The target was an HMA domain-containing protein from Staphylococcus simiae: MTIAELKLEPLTCPSCIKKINSSLRKIEGVENGSIDIRFNSSKVFTTFDPQKVNITTIVNNIEKLGYPVERYRLKTKM

The starting binder was a nanobody, numbered sequentially along its chain: QVQLQESGGGLVQAGGSLRLSCVASGRISSIIRSVWFRQAPGKERKFVAAIYDDSTDYAESVKGRFTISRDNAKNTVHLQMNSLKPEDTAVYYCHSDFEGDEDAYWGKGTQVTVSS

Folding the sequences together gives this model.
């Protein structure tokens, strides 16, 4: 499993949390209980199975909602 | 170290076509993902189209009219815009990331104006 930390452009509304969460929960390979959206820092944390989905798919699912991703960092979960 | 430059914007009549290009330069590897956003004056920036891996995605308002494509040999992404409408008027920005680079980059934008 891989942990992703995504830094987004500043989020301006709390409804963004629901939209991002709903989008990520639909992705096969994303661990739904791992989705952590931090409004104040505009960061999204999620754990995913790299054999089922890649970071590019996760990033695209967020950006097509209208929330640009400025950068991401990946760490392997033990 | 990475620069994105959009081109191909301009003034066009409704029903017309434009082809936008986004050229990447600098110390770059292969384009992993490219996205076009657009921003009308006084409005929030909105998603238009994306190309990544073997997939494309489009905003509902442009499906069937716009086609995104890429030429990796030239580090260039294109947006073919057909059947243009006045509501397509905006500054169009490309936003791309590259293999081996965890940062995403923005171009400076190109103006598209569609007159009736």
């Amino acid at each position: 499993m891989t942990i992703a930390e995504l830094k987004l452009e500043p989020l301006t509304c709390p409804s963004c949390i629901k939209k991002i969460n709903s989008s990520l929960r639909k992705i096969e390979g994303v661990e739904n209980g791992s989705i952590d959206i931090r409004f104040n820092s505009s960061k999204v944390f999620t754990t995913f199975d790299p054999q089922k989905v890649n970071i590019t798919t996760i990033v695209n699912n967020i950006e097509k909602l209208g929330y640009p991703v400025e950068r991401y960092r990946l760490k392997t979960k033990m | 170290q990475v620069q994105l430059q959009e081109s191909g914007g301009g003034l066009v009549q409704a029903g017309g076509s434009l082809r936008l290009s986004c050229v990447a330069s600098g110390r770059i590897s292969s384009i992993i993902r490219s996205v076009w956003f657009r921003q009308a004056p006084g409005k929030e920036r909105k998603f238009v189209a994306a190309i990544y891996d073997d997939s494309t995605d489009y905003a509902e308002s442009v499906k069937g009219r716009f086609t995104i494509s890429r030429d990796n040999a030239k580090n260039t992404v294109h947006l073919q815009m057909n059947s243009l409408k006045p509501e397509d008027t905006a500054v169009y920005y490309c936003h791309s990331d590259f293999e081996g680079d965890e940062d995403a980059y923005w171009g400076k934008g190109t103006q598209v104006t569609v007159s009736s």

The site spanned a target helix carrying Thr56, Val59, Asn60, Glu63 and Lys64, a loop with Pro68 and Val69, and the strand from Glu70 to Leu74. All structures and outcomes here were computed, and none was confirmed by experiment. Each trial was built on the best design so far, the template.

The first trial was Arg33Leu + Ala104Lys. In CDR1, Arg33 lay against the target helix and formed a salt bridge with its Glu63; in CDR3, Ala104 made a backbone hydrogen bond to target Glu70. With both substitutions in place, predicted affinity was far lower. No reliable complex emerged; losing the salt bridge may have mattered, but either change could have been responsible.

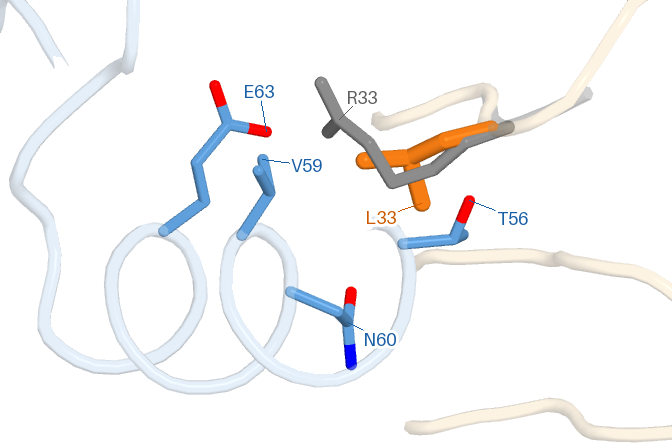
Arg33Leu laid onto the earlier pose near target Val59, Asn60 and Glu63, with the old side chain gray, the new one orange and target residues blue. Dashes in these pictures mark polar contacts in a single prediction; only those that persist from model to model count as bonds in the text.

Ala104Phe came next, on its own, at the position that had offered only a backbone bond. Its affinity was estimated to be higher than the template's, and it was carried forward. The ring kept that bond and settled against target Val59, Val69, Glu70 and Tyr72, probably covering a hydrophobic patch beyond alanine's reach.

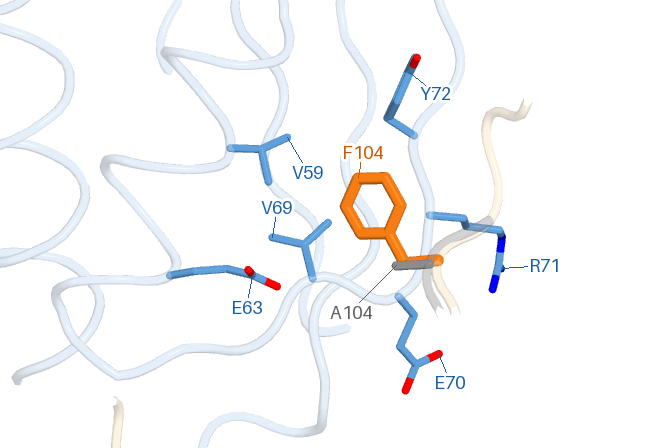
Ala104Phe with target Val59, Val69, Glu70 and Tyr72.

Tyr52His + Asp57Glu changed CDR2, where Tyr52 rested on target Thr56 and Asn60, and Asp57 hydrogen-bonded to that asparagine. Modelled in complex, this variant seemed a much weaker binder. His52 touched only Thr56, while Glu57 kept the hydrogen bond and added a salt bridge to target Lys64. These contacts did not explain so large a drop.

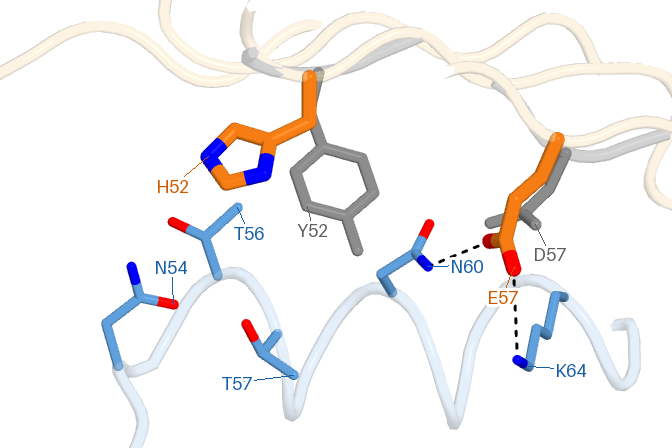
Tyr52His + Asp57Glu with target Thr56, Asn60 and Lys64.

Asp97Gln replaced a CDR3 residue with no consistent target contact. This form performed far better in the prediction and became the template. Gln97 both hydrogen-bonded to and leaned on target Tyr72, and binder Phe104 gained contact with target Arg71. The longer, neutral side chain presumably reached a partner that aspartate could not.

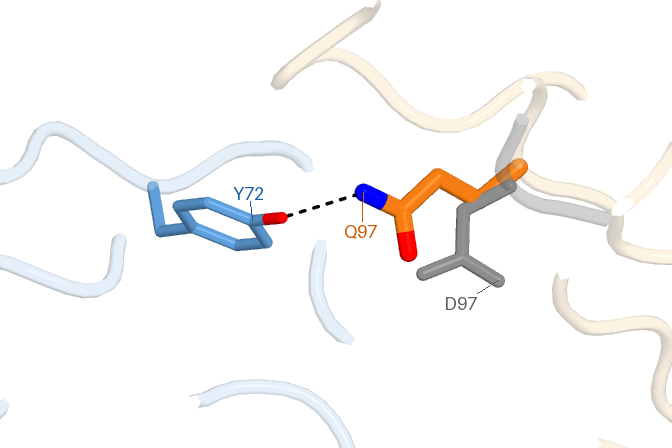
Asp97Gln with target Tyr72.

Arg33Asp + Ala50Gln reversed the charge facing target Glu63 and enlarged a CDR2 residue that only grazed target Asn60. Computed affinity fell sharply, and the binder could not be placed with confidence. Repulsion from Glu63 was a plausible cause, though the glutamine might also have contributed.

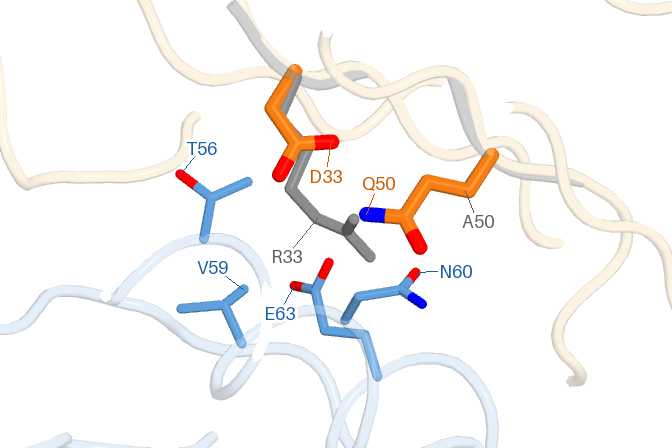
Arg33Asp + Ala50Gln laid onto the earlier pose near target Asn60 and Glu63.

Val35Pro altered a CDR1 residue that just brushed target Glu63. Estimated affinity was below the template's. Proline hardly touched the target either, but binder His95 and Gln97 lost their packing against target Pro68 and Tyr72, respectively. Lacking a backbone NH, proline may have disturbed the sheet supporting them.

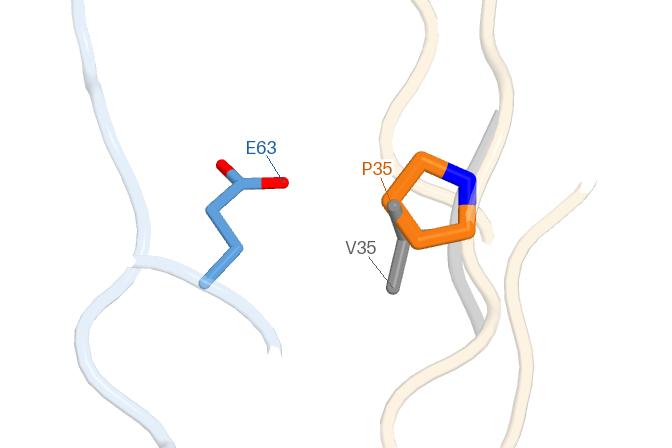
Val35Pro with target Glu63.

Phe104His swapped the ring lying across target Val59 and Val69 through Tyr72. The modelled variant appeared to bind much more weakly. Histidine added a hydrogen bond to the Val69 backbone but lost Val59 and Arg71, suggesting that a smaller, polar ring was a poor substitute for hydrophobic coverage.

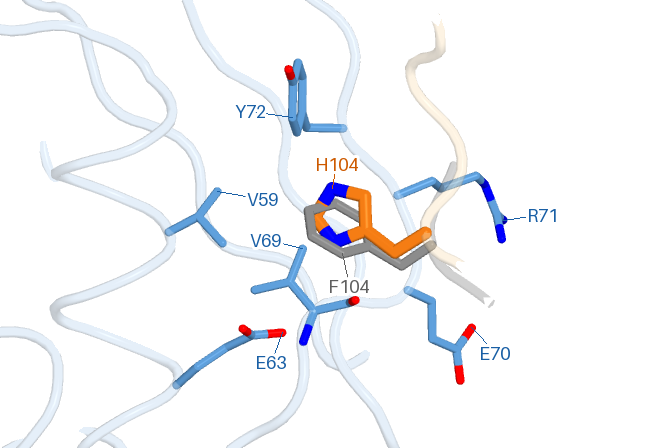
Phe104His with target Val59, Val69, Arg71 and Tyr72.

Glu102Pro + Phe104Tyr changed that ring and a CDR3 neighbour that packed against target Tyr72 and bonded to its backbone. This form was predicted to perform worse than the template. Pro102 kept only the backbone bond, Tyr104 lost target Arg71, and binder Asp103 lost its salt bridge to target Arg73. Either the added hydroxyl or the stiffer loop could have been the cause.

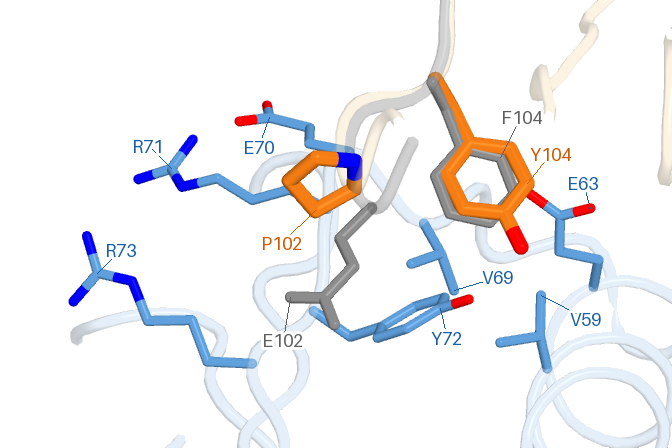
Glu102Pro + Phe104Tyr with target Val59, Arg71, Tyr72 and Arg73.

Tyr52Leu + Phe104Gly replaced the aromatic residues on the target helix and hydrophobic patch. Expected affinity was far lower. Leu52 still touched target Thr56 and Asn60, without tyrosine's hydrogen bond to the latter, and Gly104 kept only its backbone bond. Uncovering the patch was probably the larger cost, although this trial did not separate the two.

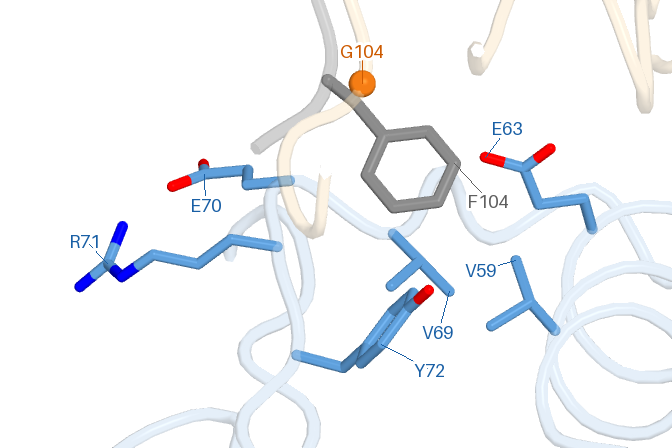
Phe104Gly with target Val59, Val69, Glu70 and Tyr72.

Gln97Gly + Phe104Lys changed two side chains that met target Tyr72. Affinity was estimated to be far below the template's. Gly97 had no lasting contact; Lys104 reached target Val59 and Val69 and paired with Glu63, but left Tyr72. The new salt bridge apparently could not make up for the lost packing.

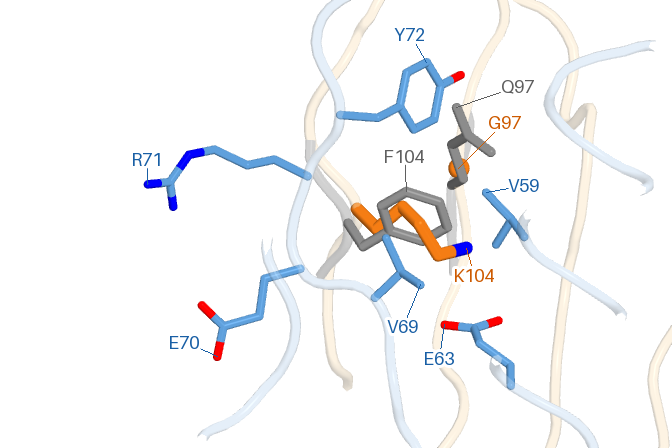
Gln97Gly + Phe104Lys with target Val59, Glu63, Val69 and Tyr72.

Phe104Asp put an acid in place of the ring on the hydrophobic patch. In the model it looked like a much weaker binder. The backbone bond survived, but the packing vanished and the carboxylate sat near target Glu63, probably adding repulsion.

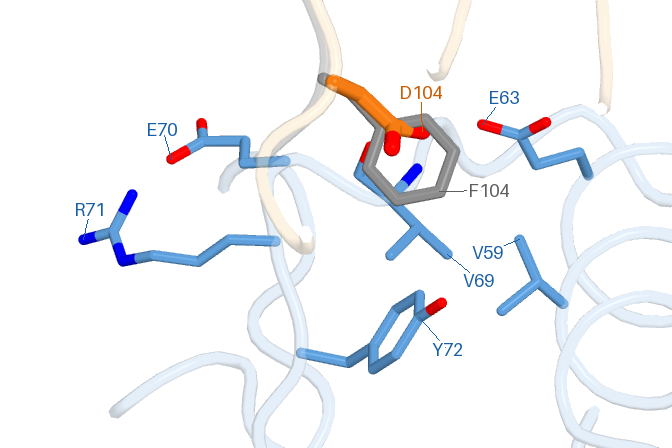
Phe104Asp with target Val59, Glu63, Val69 and Tyr72.

Ala50Ile + Tyr52Val changed the CDR2 pair beside target Asn60, which alanine skimmed and tyrosine hydrogen-bonded. Its predicted performance was worse than the template's. Ile50 packed against Asn60, Val52 touched only target Thr56, and binder Asp57 lost its hydrogen bond to Asn60. The bulkier residue at 50 may have crowded the polar contacts there.

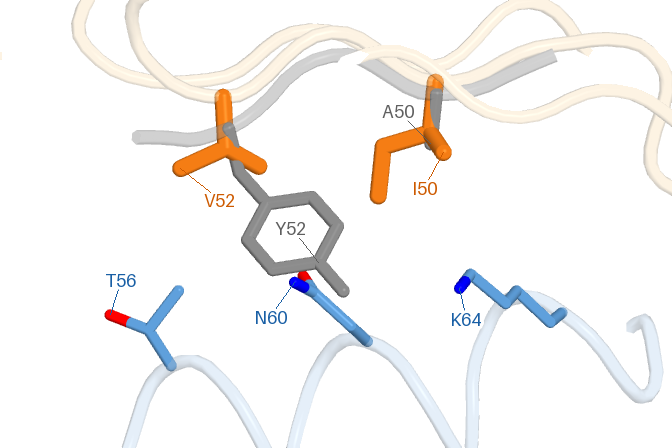
Ala50Ile + Tyr52Val with target Thr56, Asn60 and Lys64.

Arg33Ile alone replaced the arginine that lay on target Val59, hydrogen-bonded to Asn60 and paired with Glu63. Predicted affinity dropped steeply, with no dependable binding arrangement. This isolated position 33, and agreed with the leucine and aspartate variants in suggesting a need for arginine's reach and positive charge.

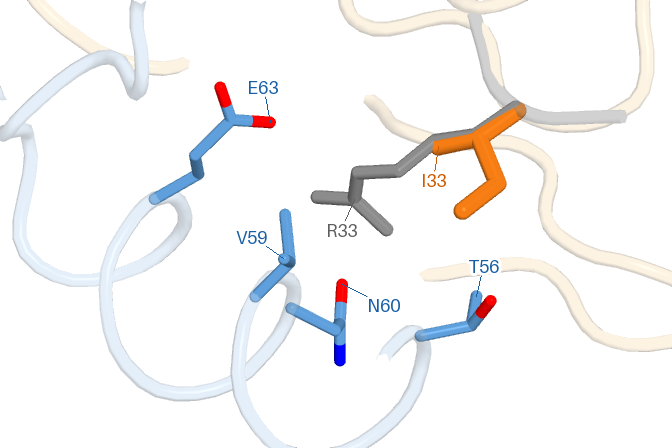
Arg33Ile laid onto the earlier pose near target Val59, Asn60 and Glu63.

Ala50Gln + Gln97Tyr enlarged the residues beside target Asn60 and Tyr72, respectively. Estimated affinity was far lower than the template's, and the complex was too uncertain to read contacts from. Crowding at either spot was possible, but neither substitution was tried alone.

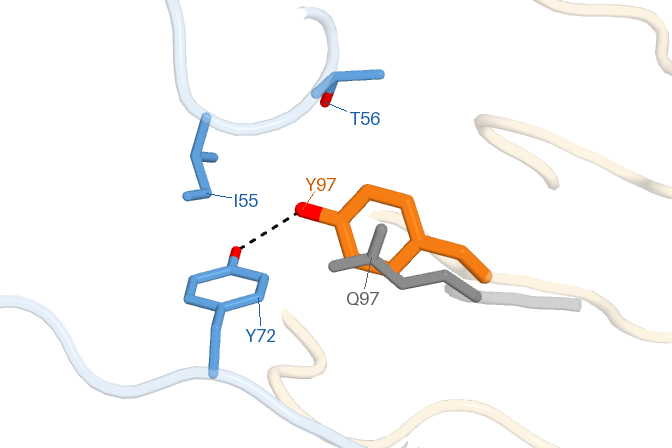
Gln97Tyr with target Ile55, Thr56 and Tyr72.

Tyr52Asp + Asp57Thr changed two CDR2 residues that hydrogen-bonded to target Asn60. Modelled with the target, this variant seemed a stronger binder, and it became the template. Asp52 touched only target Thr56, binder Thr57 kept the Asn60 bond and packed against target Lys64, and binder Asp54 gained a hydrogen bond to target Asn54. CDR2 may have seated better as a whole; neither substitution could be credited alone.

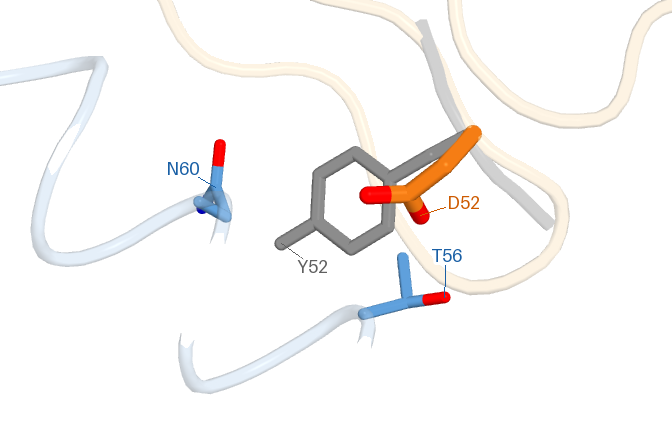
Tyr52Asp with target Thr56 and Asn60.

His95Gly removed a CDR3 side chain that hydrogen-bonded to target Glu63 and the Val69 backbone and rested on Pro68. This form performed far worse in the prediction. Glycine made no stable contact, and binder Trp106 lost its hold on target Glu9. The histidine probably tied the target's helix and loop to the binder's centre.

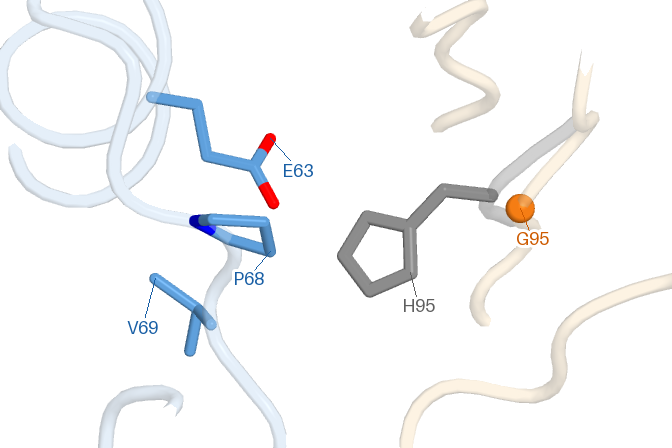
His95Gly with target Glu63, Pro68 and Val69.

The best design overall carried Tyr52Asp + Asp57Thr + Asp97Gln + Ala104Phe. It had a confidently modelled interface and was predicted to bind far better than the start: QVQLQESGGGLVQAGGSLRLSCVASGRISSIIRSVWFRQAPGKERKFVAAIDDDSTTYAESVKGRFTISRDNAKNTVHLQMNSLKPEDTAVYYCHSQFEGDEDFYWGKGTQVTVSS

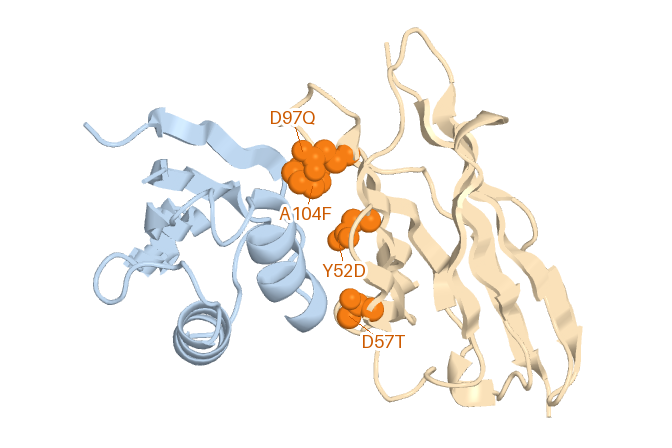
The whole final complex, with the target pale blue, the binder pale orange and side chains that differ from the start as orange spheres.

Against this target, the predictions favored a binder that met Glu63 with arginine at 33 and histidine at 95, covered the Val59, Val69 and Tyr72 patch with phenylalanine at 104, and reached Tyr72 with glutamine at 97. Backbone bonds from binder positions 102 and 104 ran along the target strand, though these alone did not seem sufficient. In CDR2, the preferred combination was a small alanine at 50, aspartate at 52 and threonine at 57, with the evidence coming only from paired substitutions. Framework residues Phe37, Arg45, Phe47 and Trp106 also made contact but were never varied.

The predictions disfavored losing the side chains at 33 or 95, putting proline at 35, and placing small, polar or charged residues at 104, including an acid close to target Glu63. An extra hydrogen bond or salt bridge was no guarantee of a predicted gain, especially when it came at the expense of hydrophobic packing.